Side-chain swaps in a nanobody designed against thymidylate synthase

The target was thymidylate synthase from Methanocaldococcus jannaschii: MVLNINSFYKNCRGEFMRAVFIYHKNNQRMEKFYKNLLNEPDFCRICDDCYNCRGNWTFKNNVKNIVIEEVYEEFVDNPYDYLPELPEGDICIAQLHEDLLYELPLLLKEKGYKALIVPSETPHDLSLALRRDLKRVCSNYNIEFENPKPFCSLEKKEGNEYINKFIDYFKIGKPELEIEVENGLIKDVKVKISAPCGETYYIAKRLKGKAIDDLKEEIANAHHNYPCLASMEMDKELGDTILHKAGYIAFEVVEKALKK

The starting binder was a nanobody (VHH): EVKLVESGGGLVQPGGSLRLSCAASGFMFDRQAMGWYRQTPGKQRDLVADITRNGYTEYGDSVKGRFTISRDNTKNTVYLQMNSLKPEDTAVYYCAANRMIWPEGFDYWGQGTQVTVSS

Predicted starting complex, target first:
Amino acid sequence: MVLNINSFYKNCRGEFMRAVFIYHKNNQRMEKFYKNLLNEPDFCRICDDCYNCRGNWTFKNNVKNIVIEEVYEEFVDNPYDYLPELPEGDICIAQLHEDLLYELPLLLKEKGYKALIVPSETPHDLSLALRRDLKRVCSNYNIEFENPKPFCSLEKKEGNEYINKFIDYFKIGKPELEIEVENGLIKDVKVKISAPCGETYYIAKRLKGKAIDDLKEEIANAHHNYPCLASMEMDKELGDTILHKAGYIAFEVVEKALKK
Amino acid sequence: EVKLVESGGGLVQPGGSLRLSCAASGFMFDRQAMGWYRQTPGKQRDLVADITRNGYTEYGDSVKGRFTISRDNTKNTVYLQMNSLKPEDTAVYYCAANRMIWPEGFDYWGQGTQVTVSS
């Protein structure tokens, strides 16, 4: 499939954004978010008869990952035993041990970063106490901060200039679809913004050709067939699992795109 | 090895004040979120107040504006200043600590101290 030149023009319209993903070794969720933006051919392997529904694009020149060794001790006395010097960048996406996260905003400030996103894919990814402390520290440093739970709940927000640009530039966050309907059947589905795990492209493929009055089960099946790594553990803040929240987001997004 | 010892409870008249203290040992106090919960007979423990490692506080709706949580990391102690006490505040008050994660609640609990507000 040939690269979509309109996609490159959007990504290169005088806006250039550098994102740095920092996470511990073996964090499969964070690694998947990073690899989604690379869009290498073997990223998605769900369909036997693949026609490359994701298309040809890459952000490999805009993103870096920093893989940190596992932390085995309960407390880290010197976070800099683990944290490297950060590269230049605009926005950081991070999931780290608590003592490392407490130090991260200072490193970001010193390198001129404008935003920090800490996604929660499990109930244990970021405590409420740490979220409050990070929000305050980042605010004091003029760094935008968001803790989307799950990452695919991240949407534009007044006051989040750089996170809003991140969503627009990388086309990831809370999904947005355009759906073309003809004679009660879905003729085409265009992904404007994908979930950070890449699921939205798979959902779009599954919807093509389906009747608009029979979509709930199809979306639920697609969500469960896609390797969304969000936790099935009960989250007390949500009153549900994070995986279920991600599924409800997928349904809401399709309903909105149908326009009625 | 983790010990949380509450003190400062007692009998007080409505409108009065009490200050609760919780002395902590056996863990890295300055790296933990701390909290106060209260329990009346036959009910679950309710959040009264908590305070993060960096000193950021939250309060239960029924005590907001009347109670103040604070911490002194040099003494490994968390405090609850309770003002304008009401009979509804009568409960056993528990100090709590969470070593790593708040979404699951607090991992360690003290023995509790009784607060009774009656005329």
């Amino acid at each position: 499939m040939v690269l979509n030149i309109n996609s490159f023009y959007k990504n290169c319209r005088g806006e250039f954004m550098r994102a740095v993903f920092i996470y511990h070794k073996n964090n499969q969720r964070m690694e998947k978010f990073y690899k989604n933006l690379l869009n290498e051919p073997d990223f998605c392997r769900i369909c036997d008869d693949c026609y490359n529904c994701r298309g040809n694009w890459t952000f490999k020149n805009n993103v870096k990952n920093i893989v940190i060794e596992e932390v085995y001790e309960e407390f880290v006395d010197n976070p800099y035993d683990y944290l490297p010097e950060l590269p230049e960048g605009d926005i950081c996406i991070a999931q780290l041990h608590e003592d490392l996260l407490y130090e991260l905003p200072l490193l970001l400030k010193e390198k001129g970063y404008k935003a920090l996103i800490v996604p929660s894919e499990t109930p244990h990814d970021l405590s409420l106490a740490l979220r409050r402390d990070l929000k305050r520290v980042c605010s004091n440093y003029n760094i935008e901060f968001e803790n989307p739970k799950p990452f695919c709940s991240l949407e534009k927000k007044e006051g989040n200039e750089y996170i809003n640009k991140f969503i627009d530039y990388f086309k990831i966050g809370k999904p947005e679809l355009e759906i073309e309907v003809e004679n009660g059947l879905i003729k085409d589905v265009k992904v404007k913004i994908s979930a950070p795990c890449g699921e939205t492209y798979y959902i779009a493929k599954r919807l093509k050709g389906k009747a608009i009055d029979d979509l709930k089960e199809e979306i639920a099946n697609a969500h469960h067939n896609y390797p969304c790594l969000a936790s099935m553990e009960m989250d007390k803040e949500l009153g549900d699992t994070i995986l279920h929240k991600a599924g409800y987001i997928a349904f809401e997004v399709v309903e909105k795109a149908l326009k009625k | 090895e983790v010990k949380l010892v509450e003190s400062g409870g007692g009998l007080v008249q409505p409108g009065g004040s009490l200050r609760l203290s919780c002395a902590a040992s056996g863990f890295m106090f300055d790296r933990q979120a701390m909290g106060w919960y209260r329990q009346t007979p036959g009910k679950q423990r309710d959040l009264v107040a908590d305070i993060t490692r960096n000193g950021y506080t939250e309060y239960g709706d029924s005590v907001k504006g009347r109670f103040t949580i604070s911490r002194d990391n040099t003494k490994n102690t968390v405090y609850l200043q309770m003002n304008s006490l009401k009979p509804e505040d009568t409960a056993v008050y528990y100090c709590a600590a969470n070593r790593m994660i708040w979404p699951e609640g607090f991992d360690y609990w003290g023995q509790g101290t009784q607060v009774t507000v009656s005329s």

The site combined an acidic patch of the target (E74, D77, E98 and D99, with aromatic F75 and Y102) and a loop, P123 to S127, leading into a helix that ran from L128 to N140. Numbering is sequential along each chain and follows no antibody scheme. All structures and effects on binding were computed, not measured.

The first variant swapped R to V at position 53, in the binder's CDR2, and once it was introduced the predicted interaction weakened. Neither this variant nor the start could be placed reliably on the target, so no contact explained the cost of losing the long, positive side chain. The start remained the running best.

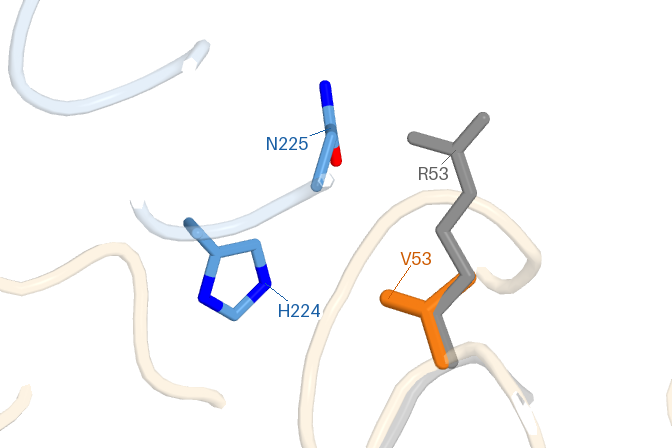
R to V at position 53, with the old binder laid onto the new pose, the old side chain gray, the new one orange, and target H224 and N225 blue. Throughout, dashed lines are the polar contacts of just the one model drawn; the text counts only contacts that most of the models share.

Engineered into the running best, M to N at position 100, in CDR3, left predicted binding about the same. A short polar amide replaced a flexible, hydrophobic side chain, but the binder still had no dependable placement. The swap was not kept.

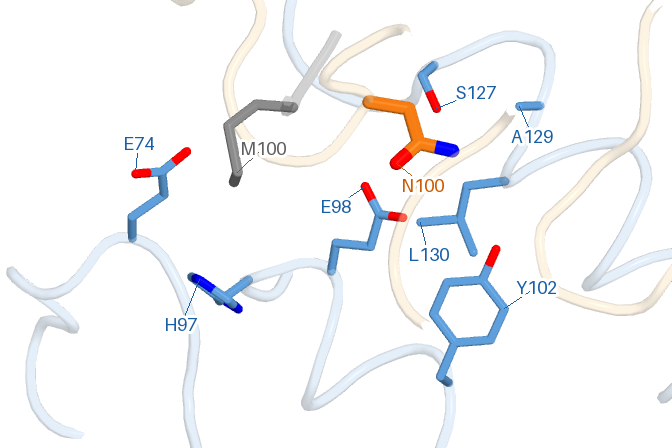
M to N at position 100, with target residues including E74, E98, S127 and A129.

Swapping M to H at position 100 left the nanobody a stronger predicted binder. The complex now had a credible pose, in which binder H100 hydrogen-bonded to target E74. Histidine's compact ring can donate a hydrogen bond to a carboxylate, which plausibly suited the acidic patch. This variant became the running best.

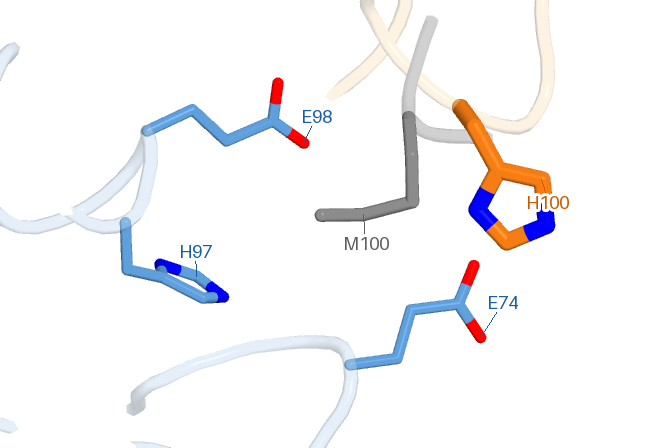
M to H at position 100, with target E74, H97 and E98.

Once A to L at position 33 in CDR1 and P to I at position 103 in CDR3 were introduced, the predicted interaction weakened sharply. Binder A33 had grazed target A129, and binder P103 had rested against target P123, S127 and L128. Afterwards the pose was uncertain. Leucine may have crowded the helix, or losing proline's rigidity may have loosened CDR3. Both swaps were dropped.

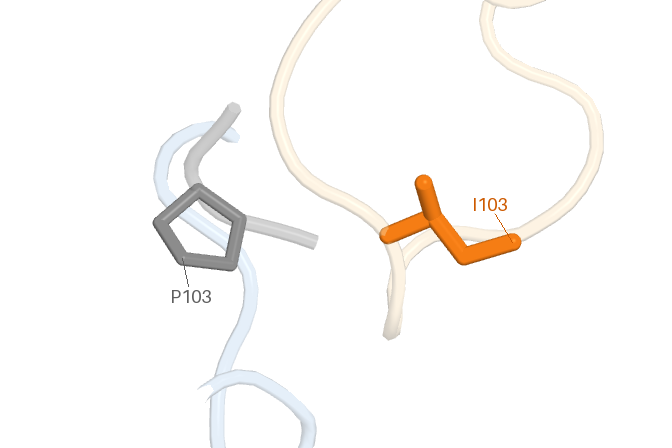
P to I at position 103, with the old binder laid onto the new pose and no target residue near enough to draw.

Built into the running best, H to Y at position 100 greatly loosened modelled binding. Histidine had hydrogen-bonded to target E74, whereas tyrosine gave no trustworthy pose. Since methionine and asparagine had also fared worse than histidine, the position seemed to favor a particular size and hydrogen-bond geometry over polarity or a ring alone. H100 stayed.

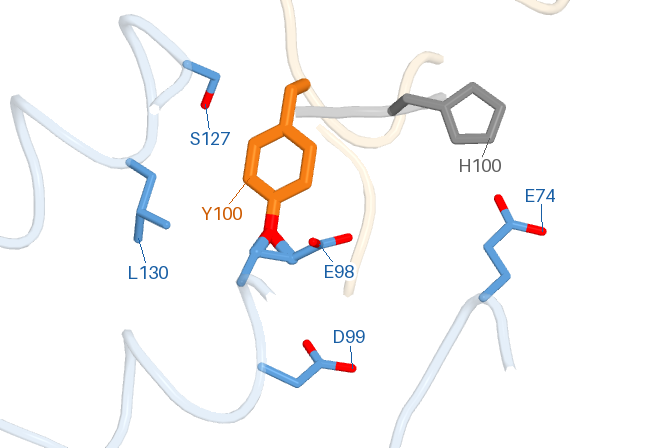
H to Y at position 100, with target E74, E98, D99, S127 and L130.

Swapping D to N at position 50, in CDR2, left a much weaker binder in the prediction. Binder D50 had formed a salt bridge with target R132, and with asparagine the nanobody had no settled placement. Asparagine has nearly the same shape but no charge, which suggested that the charge pairing mattered. D50 was retained.

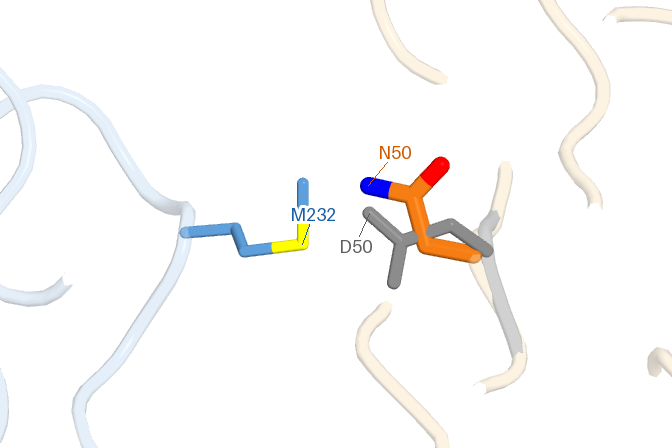
D to N at position 50, with the old binder laid onto the new pose and target M232 drawn.

Once R to W at position 31 in CDR1 and N to S at position 54 in CDR2 were introduced, the computed interaction weakened greatly. Binder R31 had lain against target F75 and D99, formed a salt bridge with D99 and hydrogen-bonded to the V76 backbone. Binder N54 had touched target Y102 and D133. No reliable pose remained. Tryptophan's lack of charge was a likely cause, although serine's share could not be separated. Neither swap was kept.

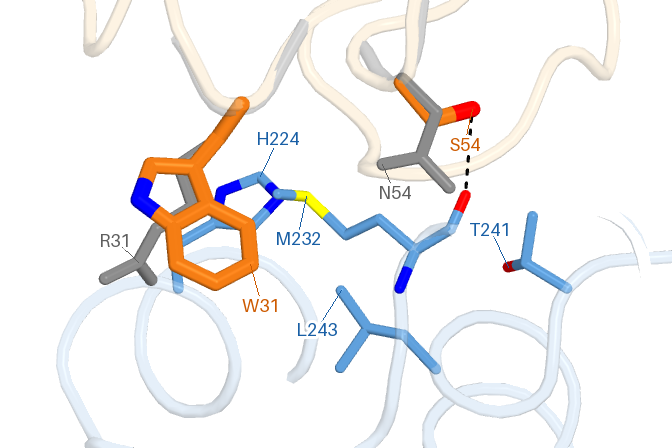
R to W at position 31 and N to S at position 54, with the old binder laid onto the new pose and target H224, M232, T241 and L243 drawn.

Engineered into the running best, Q to Y at position 32 in CDR1 and N to G at position 54 greatly tightened predicted binding. Binder Q32 had only brushed target F75, whereas Y32 packed against it. Binder G54 gave up asparagine's packing against target Y102 and D133 for a backbone hydrogen bond to D133, and binder Y56 gained contact with target V137. An aromatic partner probably suited F75, and glycine may have let CDR2 settle against the helix. Neither could be credited alone, and both were carried forward.

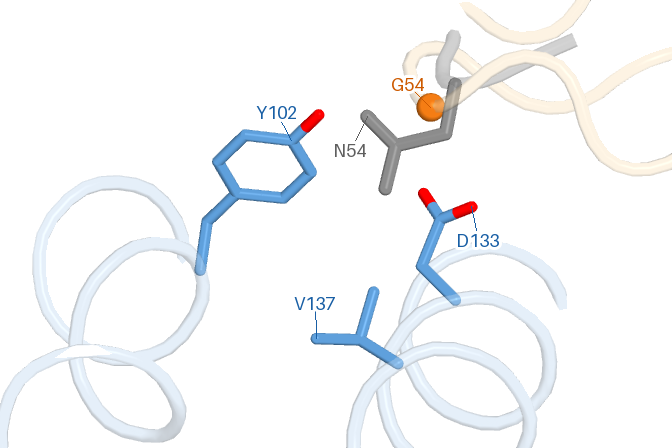
N to G at position 54, with target Y102, D133 and V137.

Swapping Y back to Q at position 32, along with T to N at position 52 in CDR2, left a far weaker predicted binder. Binder Y32 had leaned on target F75, while binder T52 had fitted against target A129, R132 and D133 and hydrogen-bonded to D133. The variant could not be positioned with confidence. Q32 had allowed a pose earlier, which cast suspicion on N52 without isolating it. The running best was unchanged.

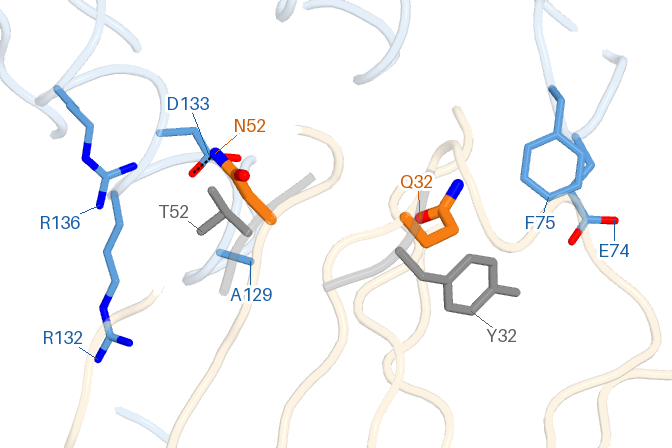
T to N at position 52 and Y to Q at position 32, with target residues including F75, A129, R132 and D133.

Once R to H at position 53 and I to M at position 101 in CDR3 were introduced, the predicted interaction persisted at about the same strength. Binder H53 still touched target Y102 but lacked arginine's salt bridge to D99. Binder M101 reached target R132 as well as A129, isoleucine's only partner. Elsewhere, binder H100 gained backbone hydrogen bonds to target L128 and A129, binder W102 met target H124, and binder T52 lost some packing. Gains and losses may have cancelled, and the pair was not adopted.

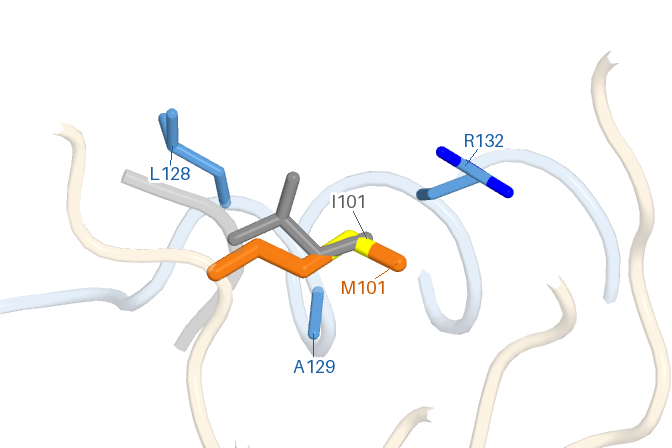
I to M at position 101, with target L128, A129 and R132.

Built into the running best, M to K at position 28 in CDR1 and I to M at position 101 tightened modelled binding by a large margin. Binder K28 kept methionine's contact with target F75 and added a salt bridge to D77, as lysine's hydrocarbon stem and charged tip allow. Binder M101 spread beyond target A129 to L128 and R132, probably helped by its longer, unbranched chain. Binder R99 traded its salt bridge with target D99 for bridges to E74 and E98, and binder H100 gained a backbone hydrogen bond to target L128. The gain belonged to the pair, and both swaps entered the running best.

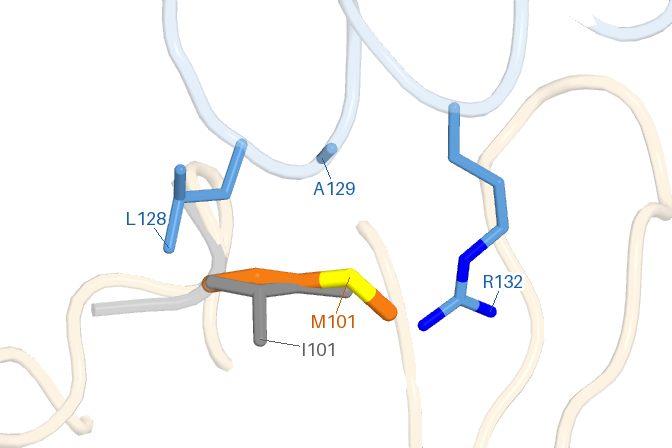
I to M at position 101, shown beside target L128, A129 and R132.

Swapping H to Y at position 100 and W to P at position 102, both in CDR3, left a binder predicted to be much weaker. Binder Y100 still touched target S127 but lost histidine's hydrogen bond to E98 and its backbone bonds to L128 and A129. Binder W102 had covered target L126, S127 and L128, whereas proline scarcely reached L128. New contacts, including those of binder P103 with target K236, evidently did not compensate. Either swap could have disturbed the fit of CDR3, and neither was kept.

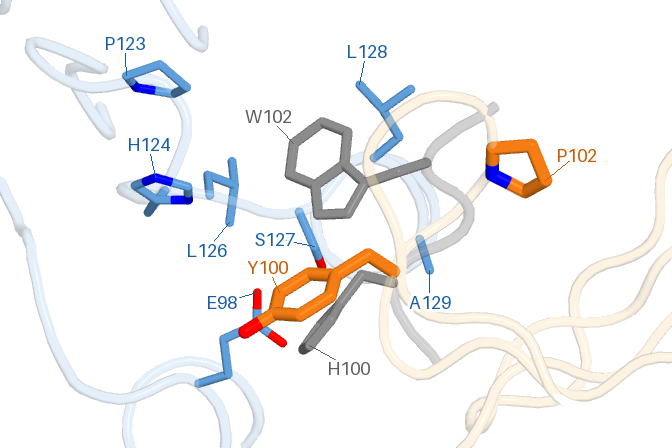
H to Y at position 100 and W to P at position 102, with target residues including E98 and L126 to A129.

Once K to F at position 28 was introduced, the predicted interaction weakened. Phenylalanine still lay against target F75 but could not form the salt bridge to D77. Bridges from binder E58 to target R136 and from binder R99 to target E98 also disappeared. This single swap suggested that lysine's charge contributed something beyond packing, and K28 stayed.

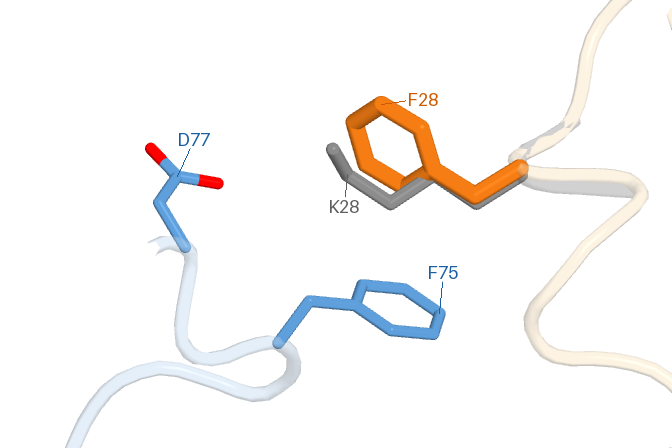
K to F at position 28, with target F75 and D77.

Engineered into the running best, Y to E at position 56, in CDR2, roughly preserved predicted binding. Glutamate kept the backbone hydrogen bond to target R132 and the packing against R132 and R136, and added a salt bridge to R132. It gave up tyrosine's contacts with target D133, V137 and N140, while binder E58 lost its bridge to target R136. Charge pairing apparently offset the narrower contact, but the swap was not carried forward.

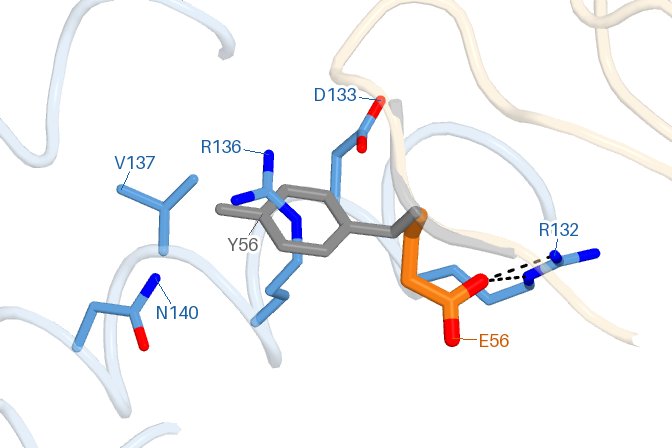
Y to E at position 56, with target R132, D133, R136, V137 and N140.

The best design overall carried M to K at position 28, Q to Y at position 32, N to G at position 54, M to H at position 100 and I to M at position 101. It had a confidently modelled interface and was predicted to bind far better than the start.

Its sequence was: EVKLVESGGGLVQPGGSLRLSCAASGFKFDRYAMGWYRQTPGKQRDLVADITRGGYTEYGDSVKGRFTISRDNTKNTVYLQMNSLKPEDTAVYYCAANRHMWPEGFDYWGQGTQVTVSS

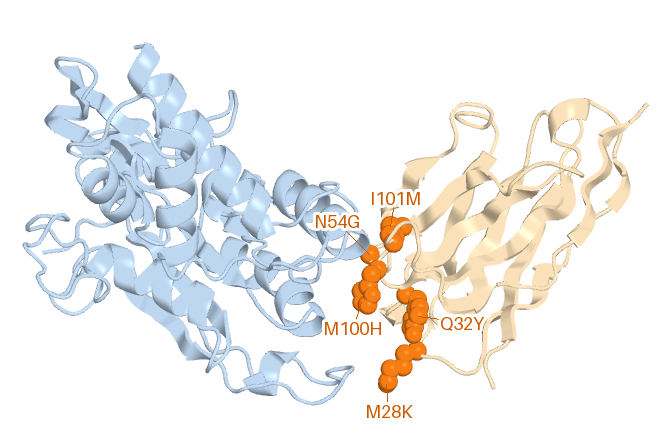
The whole final complex, with the target pale blue, the binder pale orange and the side chains that differ from the start as orange spheres.

At the target's acidic patch, the predictions favored positive binder side chains: K28 facing D77, R31 facing D77 and D99, R53 facing D99, and R99 facing E74 and E98. Aromatic Y32 joined the packing around target F75. Along the helix they favored the opposite charge, with binder D50 and E58 pairing with target R132. Small binder residues, T52 and G54, hydrogen-bonded to target D133, and position 56 accepted tyrosine or glutamate. In CDR3 they favored histidine at 100, flexible hydrophobic methionine at 101 and a broad ring at 102, together covering target L126 to A129.

The predictions argued against removing the charge at binder positions 28 and 50, against tyrosine at 100 and, with no pose to explain it, against valine at 53. Tryptophan at 31, leucine at 33, asparagine at 52, proline at 102 and isoleucine at 103 also looked best avoided, though each was tested only alongside another swap.